# Mutating an antibody against an acyl carrier protein

The target is an acyl carrier protein from Pedobacter.

Target sequence: MEEHKFLINFSKQFDETDPELIKIDTNFRELDEWSSLTALSVMAMSDTEYGVNLTAEDLGKSSTLADIYRIIKGKL

Starting antibody Fv, numbered sequentially along each chain: VH: QVQLQESGPGLVKPSETLSLTCSVSGGGFTKAQLTWIRQPPGKGLEWVGYIFSKRIIEYNPSLKSRITISVAPSKNHFSLELTSMTAADTAVYYCARRQLKNLRIQDYWGQGTLVTVSS VL: DIVMTQSPVSLPVTPGEPASISCNSSQSLDEPNGESSLDWYLQKPGQSPKLMIYLFSKRYFGVPDRFSGSGSGTDFTLKISRVEAEDVGVYYCMQDSLLPFTFGPGTRVDIK

This is the structural model for those sequences.
Amino acid sequence: MEEHKFLINFSKQFDETDPELIKIDTNFRELDEWSSLTALSVMAMSDTEYGVNLTAEDLGKSSTLADIYRIIKGKL
Amino acid sequence: QVQLQESGPGLVKPSETLSLTCSVSGGGFTKAQLTWIRQPPGKGLEWVGYIFSKRIIEYNPSLKSRITISVAPSKNHFSLELTSMTAADTAVYYCARRQLKNLRIQDYWGQGTLVTVSS
Amino acid sequence: DIVMTQSPVSLPVTPGEPASISCNSSQSLDEPNGESSLDWYLQKPGQSPKLMIYLFSKRYFGVPDRFSGSGSGTDFTLKISRVEAEDVGVYYCMQDSLLPFTFGPGTRVDIK
């Protein structure tokens, strides 16, 4: 699982968020577009792209994209 | 343009299983939150559960052991099964679809269908 | 579970006058991005609920600008600047911050 590709896949879940704001140390909860629906899109992306069940609990314990990346990578 | 319509029996006997279907026209299931909500006569609204993007399913814990939500994407349907019905389950059942696209929320509800549990 | 409460239970209104409905949650609905996970629905007599306001303050498409939402934390308000006859019905707040999603008990708005 490559970090750069993960950042691209994550950024695709957003319609207006500038992809350059999506970096590994970004706090995703502070993004203007973050909401319950974008959270669900990220969870669905984890399943479709990586075959990993990223749960609401996993997201609740996470603050940065690095946190999400580590969770997905650890479940591969 | 998106339209939802509930269908199923209006009368269910105690201990039997309720099966409801929601037909969805004018919208797909990808990145869509498909929800069941119910309203007992003269009372407020209760969230039953949802399925998101055909994959992510969540149920109200109060109903979790009795409930199954599923999709039939090729038929543009999603369904609710609720087992072991009692009088407390008498309600109008609504299906709803929510989607975020191009920063615009789409939120559509069916008309609702009354389900009465009676011996 | 997050318990939602609303006041008043019943709100008789005179057309042309302002109206205000309160919603309170048992815990904060705030998100770090400055939004709050609170929606407002209107259920007109004999109809299904219709979304009016989402993310505490955003008007749904087609909702007149006389409707506004505000608040933060546990305290939220729906305001109607000038009530019209078509605004009658039951208003529900709903939170989708924490599962299970929960609704307030409703506020009935009727013409005096």

All structures and binding effects described here came from computation rather than experiment.

## CDR-H2 and the target helix

Trial 1 changed heavy Phe52 to Arg, Arg55 to Gly and Leu100 to Gly. In the parent (the best design so far), Phe52 lay against target Leu37, Leu40 and Ser41, Arg55 formed a salt bridge with target Asp47, and Leu100 touched target Leu37. Computed binding fell sharply, and the variant could not be placed reliably. Losing hydrophobic cover and a charge pair together was probably too costly.

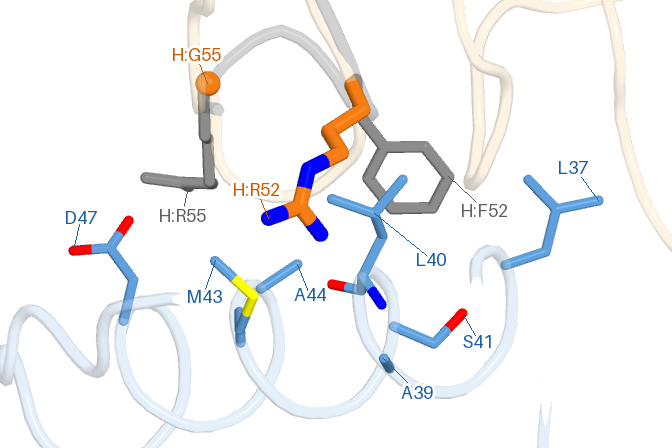
Heavy Phe52 to Arg and Arg55 to Gly, overlaid on the parent's pose near target Leu37, Leu40 and Asp47, with old side chains gray, new ones orange and target residues blue. Dashes in these pictures mark polar contacts in a single prediction; a bond that most other predictions lack is treated as absent in the text.

Trial 2 combined heavy Arg55 to Tyr, at the salt bridge, with light Pro32 to Lys, where the proline rested on target Arg29. The pair was predicted to destabilize the complex. Tyr55 lay against target Ala44 and Thr48, while Lys32 found no lasting partner. Heavy Lys31 gained a salt bridge to target Asp15, but light Asn33 lost its packing against target Glu30. The missing bridge to Asp47, or repulsion between lysine and Arg29, may have been responsible.

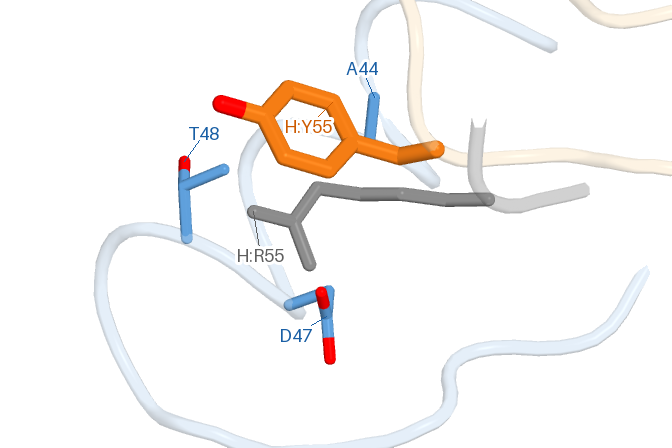
Heavy Arg55 to Tyr, with target Ala44, Asp47 and Thr48.

Trial 3 changed heavy Phe52 to Pro and light Pro32 to Phe, altering the contacts with the target's Leu37–Ser41 stretch and Arg29, respectively. The variant was a far poorer predicted binder, with no dependable pose. Proline offers less surface than an aromatic ring, and either mutation could have reshaped its loop.

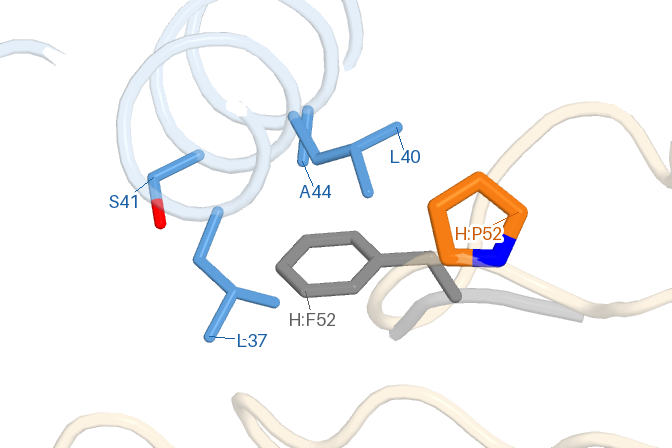
Heavy Phe52 to Pro, overlaid on the parent's pose by target Leu37, Leu40 and Ser41.

Trial 4 made heavy Tyr50 to Asp and Ser53 to Asn. The tyrosine had covered target Leu40, and the serine had grazed target Ala44. Computed binding went down. Asn53 settled against Ala44, but Asp50 made no steady contact. Heavy Gln33 reached target Leu40 and light Glu31 paired with target Arg29, yet heavy Phe52 and Leu100 left target Leu37, and heavy Ile56 left Leu40. A short, charged side chain probably suited this hydrophobic patch poorly.

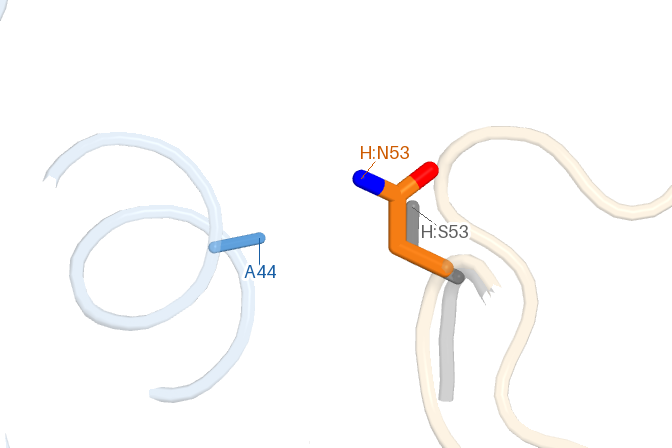
Heavy Ser53 to Asn, with target Ala44.

Trial 5 changed heavy Lys31 to Tyr, Ser53 to Pro and Arg55 to Tyr. Lys31 had brushed target Lys12, Gln13 and Ser41, Ser53 had grazed Ala44, and Arg55 had paired with Asp47. The set was predicted to destabilize the complex greatly, and its placement was uncertain. The salt bridge was again removed, and proline may have distorted CDR-H2.

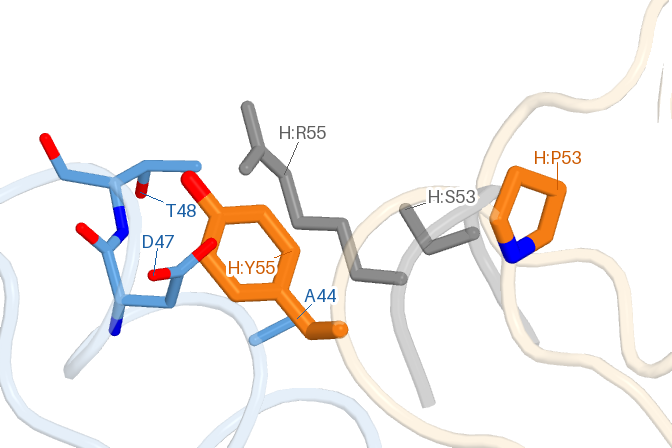
Heavy Arg55 to Tyr and Ser53 to Pro, overlaid on the parent's pose near target Ala44, Asp47 and Thr48.

## Around target Ser36 and Leu37

Trial 6 introduced heavy Gln33 to Ile, Arg98 to Glu and Leu103 to Arg. Gln33 and Arg98 had both touched target Leu37, while Leu103 lay against target Glu16 and Glu33. Computed binding dropped steeply, leaving no trustworthy pose. Reversing the charge at heavy 98 near an acidic surface was one plausible cause.

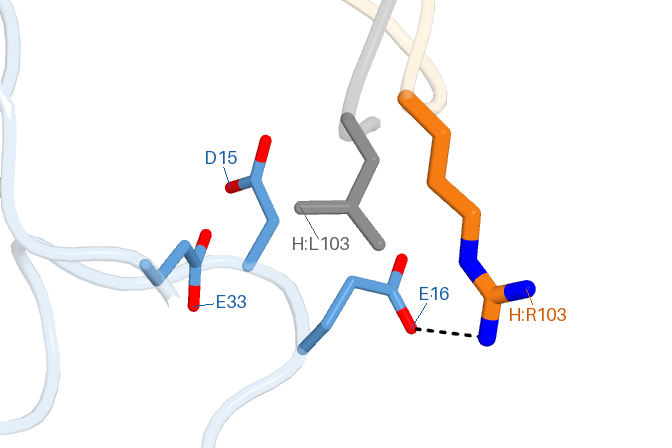
Heavy Leu103 to Arg, with target Asp15, Glu16 and Glu33.

Trial 7 joined heavy Tyr50 to Trp with light Pro32 to Ile and Asp96 to Gln. The original residues had met target Leu40, Arg29 and Ser36, respectively, the last through a hydrogen bond. This was a much poorer predicted binder whose position remained unresolved. Tryptophan may have been too bulky, or the light loop may have needed proline's rigidity.

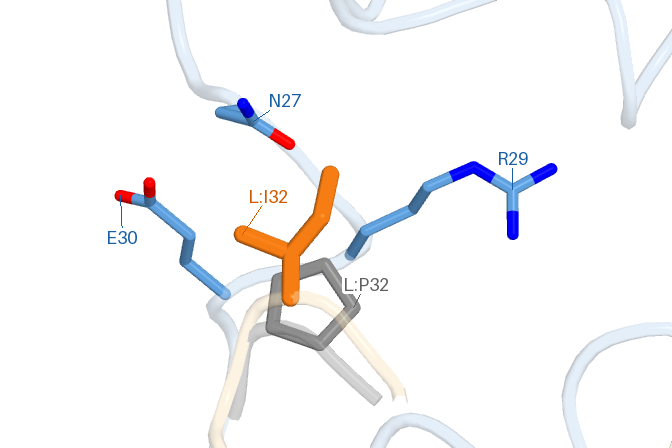
Light Pro32 to Ile, overlaid on the parent's pose beside target Asn27, Arg29 and Glu30.

Trial 8 changed heavy Leu103 to Val, light Pro32 to Trp and light Asp96 to Arg. These positions had touched target Glu16 and Glu33, Arg29, and Ser36, in that order. Computed binding went far down, and no convincing arrangement emerged. The two large light-chain side chains could have crowded the interface, though there were no reliable contacts to confirm this.

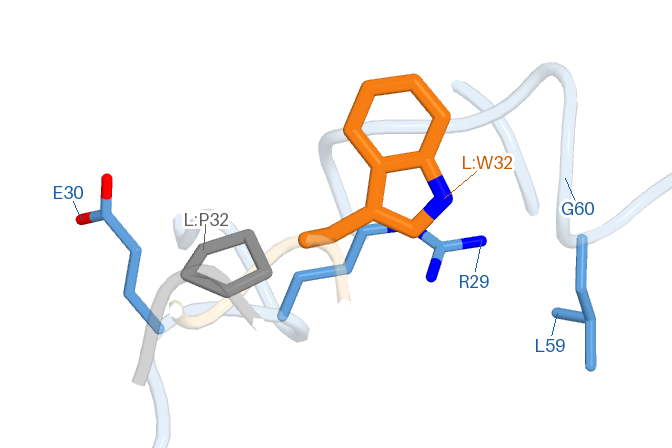
Light Pro32 to Trp, overlaid on the parent's pose near target Arg29 and Glu30.

Trial 9 made heavy Phe52 to Ser and Leu100 to Gly. Both had touched target Leu37, and Phe52 also covered Leu40 and Ser41. The mutations were predicted to destabilize the complex severely, with no clear pose. Since Arg55 was kept this time, the result suggested that removing hydrophobic bulk was damaging enough.

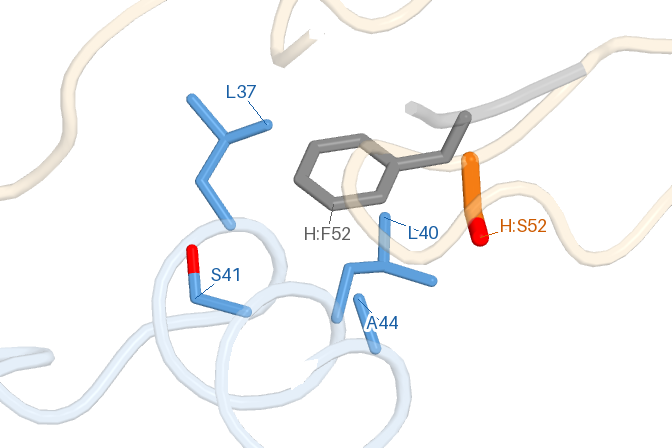
Heavy Phe52 to Ser, overlaid on the parent's pose by target Leu37, Leu40, Ser41 and Ala44.

## CDR-H3 and the acidic loops

Trial 10 paired heavy Ser53 to Asn with Asn102 to Gly. Ser53 had grazed target Ala44, and Asn102 had made a backbone hydrogen bond to target Asp15. Computed binding was essentially unchanged, and the parent was kept. Asn53 again met Ala44 and Gly102 preserved the bond, although heavy Leu103 slipped off target Glu16. A backbone bond evidently did not need the asparagine side chain. Tolerance of Asn53 also pointed to Asp50 as the likelier problem in trial 4.

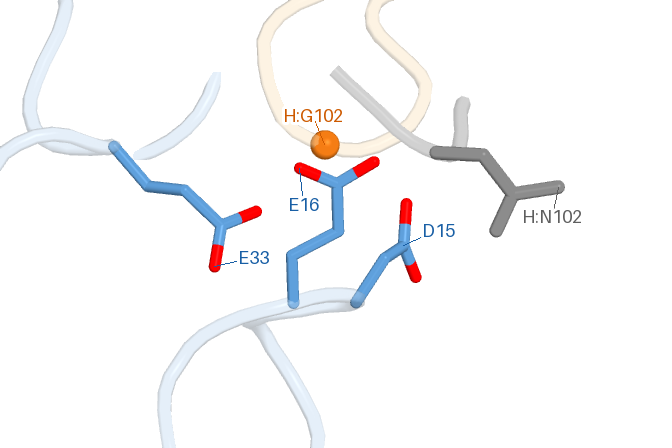
Heavy Asn102 to Gly near target Asp15, Glu16 and Glu33, with the parent overlaid on the variant's pose.

Trial 11 changed heavy Leu100, which touched target Leu37, to Phe, and heavy Lys101, which skimmed target Asp15, to Ser. The variant was a far poorer predicted binder and had no reliable placement. The rigid ring may have fitted badly, and a positive charge was lost near an acidic loop.

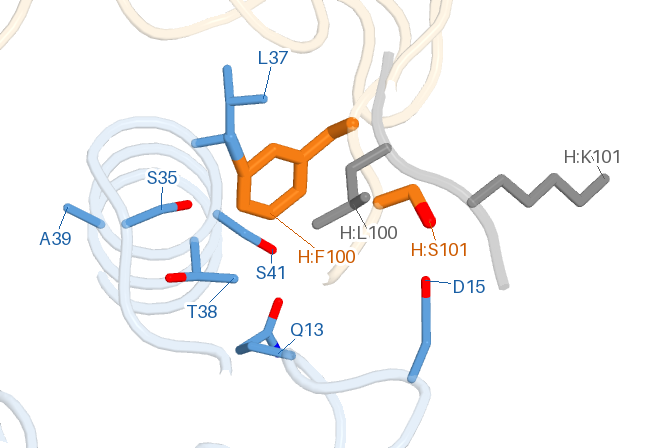
Heavy Leu100 to Phe and Lys101 to Ser, with target Asp15, Leu37 and Thr38.

Trial 12 made heavy Arg98 to Trp and Asn102 to Arg. Arg98 had lain against target Leu37, and Asn102 had supplied the backbone bond to target Asp15. Computed binding fell a long way, and the pose became uncertain. As in trial 6, heavy 98 had lost a long, positive side chain that may have supported the interface.

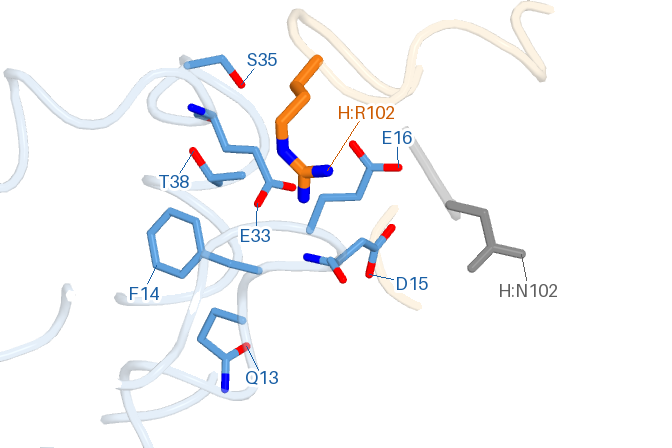
Heavy Asn102 to Arg, overlaid on the parent's pose near target Asp15, Glu16 and Glu33.

Trial 13 combined heavy Gln33 to Leu, Asn102 to Arg and Leu103 to Gly. Gln33 had touched target Leu37, Asn102 had bonded to Asp15, and Leu103 had rested on Glu16 and Glu33. The combination was predicted to stabilize the complex and became the parent. Leu33 kept the Leu37 contact, Arg102 kept the backbone bond, and Gly103 only brushed Asp15 and Glu16. Heavy Leu100 loosened from target Leu37. Plausibly, hydrophobic character had moved to where it fitted, toward a leucine and away from carboxylates, although no single mutation could be credited. Arg102's presence here made Trp98 the stronger suspect in trial 12.

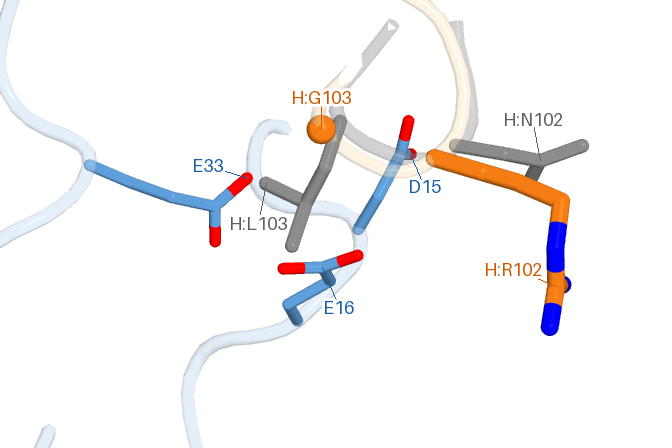
Heavy Leu103 to Gly and Asn102 to Arg, with target Asp15, Glu16 and Glu33.

Trial 14 changed heavy Leu100 to Phe, heavy Gly103 to Ser and light Pro32 to Thr. Leu100 now only skimmed target Asp15, Leu37 and Thr38, Gly103 brushed Asp15 and Glu16, and Pro32 rested on Arg29. Computed binding went down sharply. Yet Phe100 lay against Leu37, Ser103 hydrogen-bonded to Glu16, and Thr32 touched Arg29 and Glu30. Heavy Arg55 lost its packing against target Asp47, but the contacts did not explain so large a decline.

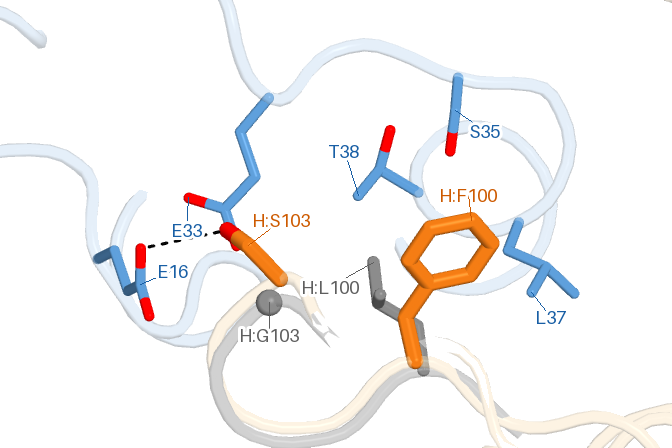
Heavy Leu100 to Phe and Gly103 to Ser, with target Glu16, Glu33, Leu37 and Thr38.

Trial 15 made heavy Leu100 to Arg and light Ser37 to Asp. The leucine had lightly touched target Asp15, Leu37 and Thr38, and the serine had no steady partner. The variant was a better predicted binder and became the parent. Arg100 formed salt bridges with target Asp15 and Glu33 while lying along Leu37 and Thr38. Light Asp37 met target Ser35 and Ser36, hydrogen-bonding to the latter's backbone and side chain. Light Glu31 paired with target Arg29, light Asp96 switched to a backbone bond with Ser36, and heavy Ile56 left target Leu40. Either mutation could have helped, since arginine complements carboxylates and aspartate readily accepts hydrogen bonds at the start of a helix.

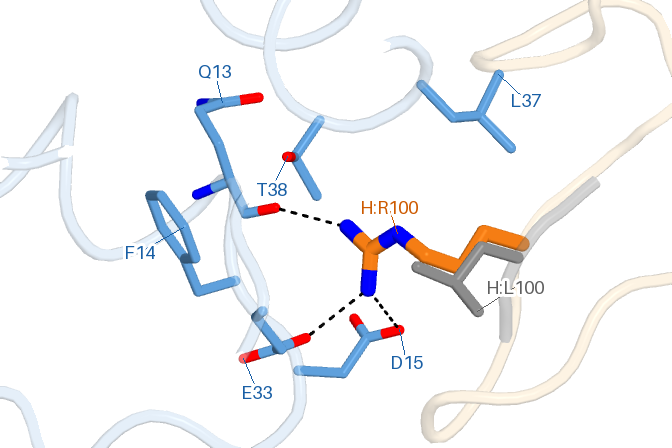
Heavy Leu100 to Arg, with target Asp15, Glu33, Leu37 and Thr38.

## The heavy-chain loops and CDR-L3

Trial 16 changed heavy Leu33 to Gln, Arg55 to Val and Gly103 to Leu. Leu33 had covered target Leu37 and Leu40, Arg55 had paired with Asp47, and Gly103 had brushed Asp15 and Glu16. These mutations were predicted to destabilize the complex. Gln33 retained only Leu37, Val55 touched Ala44 and Asp47 without a salt bridge, and Leu103 met Glu16. Heavy Arg102 gained a bridge to target Glu16, which apparently did not offset the lost packing and charge pair.

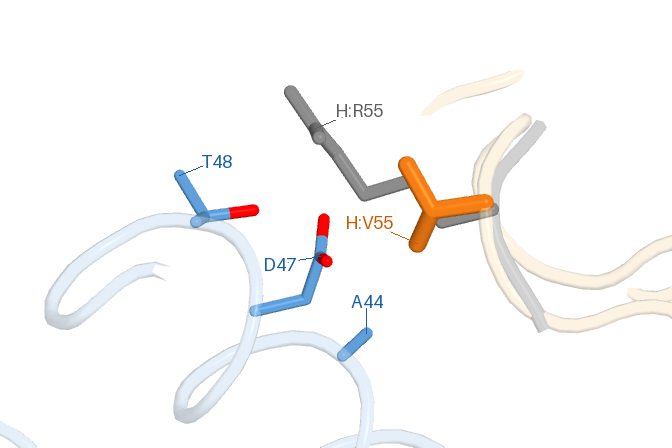
Heavy Arg55 to Val, with target Ala44, Asp47 and Thr48.

Trial 17 combined heavy Lys54 to Gly with light Asp96 to Met. Lys54 had no steady target contact, while Asp96 made a backbone hydrogen bond to target Ser36. Computed binding went up, and both mutations were kept. Gly54 made no lasting contact, and Met96 only grazed Ser36. Heavy Arg100 lost its packing against target Leu37, as did light Asp37 against Ser36. The contacts did not account for the gain. Glycine may have eased the CDR-H2 turn, or methionine may have relieved repulsion from light Asp37.

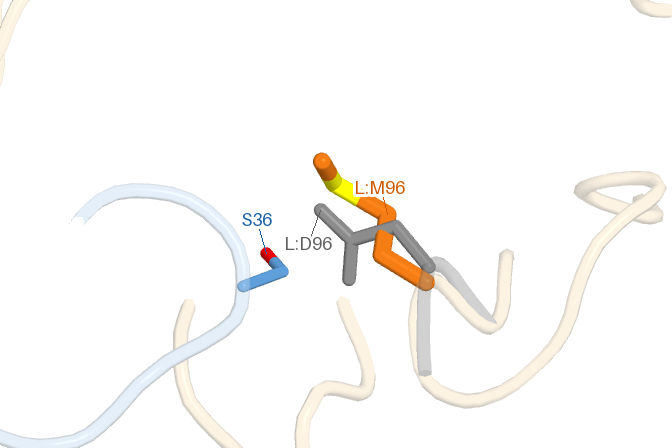
Light Asp96 to Met, with target Ser36.

## What the target wants

The best design came from trial 17 and was a far better predicted binder than the start, with a confidently modelled interface. It carried heavy Leu33, Gly54, Arg100, Arg102 and Gly103, together with light Asp37 and Met96.

Final sequence: VH: QVQLQESGPGLVKPSETLSLTCSVSGGGFTKALLTWIRQPPGKGLEWVGYIFSGRIIEYNPSLKSRITISVAPSKNHFSLELTSMTAADTAVYYCARRQRKRGRIQDYWGQGTLVTVSS VL: DIVMTQSPVSLPVTPGEPASISCNSSQSLDEPNGESDLDWYLQKPGQSPKLMIYLFSKRYFGVPDRFSGSGSGTDFTLKISRVEAEDVGVYYCMQMSLLPFTFGPGTRVDIK

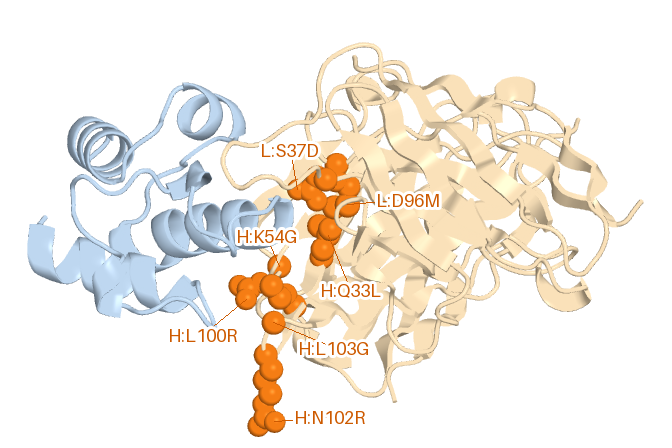
The whole final complex, with the target pale blue, the antibody pale orange and side chains that differ from the start as orange spheres.

The predictions favored hydrophobic and aromatic cover for the target helix. Heavy Leu33, Tyr50, Phe52 and Ile56 together covered target Leu37, Leu40, Ser41, Met43 and Ala44, while heavy Arg98 also lay against Leu37.

Around this patch, they favored complementary charges: heavy Arg55 for target Asp47, heavy Arg100 for target Asp15 and Glu33, and light Glu31 for target Arg29. Heavy 102 bonded to target Asp15 through its backbone and accepted varied side chains, while a small residue appeared to suit heavy 103. Light Pro32 rested on target Arg29, light Asn33 hydrogen-bonded to the target backbone at Arg29, Leu31 and Trp34, and light Asp37 provided a hydrogen-bond acceptor for target Ser36.

The predictions argued against replacing heavy Tyr50, Phe52, Arg55 or Arg98, replacing light Pro32, or putting phenylalanine at heavy 100. Every variant with such a mutation was a poorer predicted binder, although each also carried other changes, so these cautions rested on recurring patterns rather than isolated effects.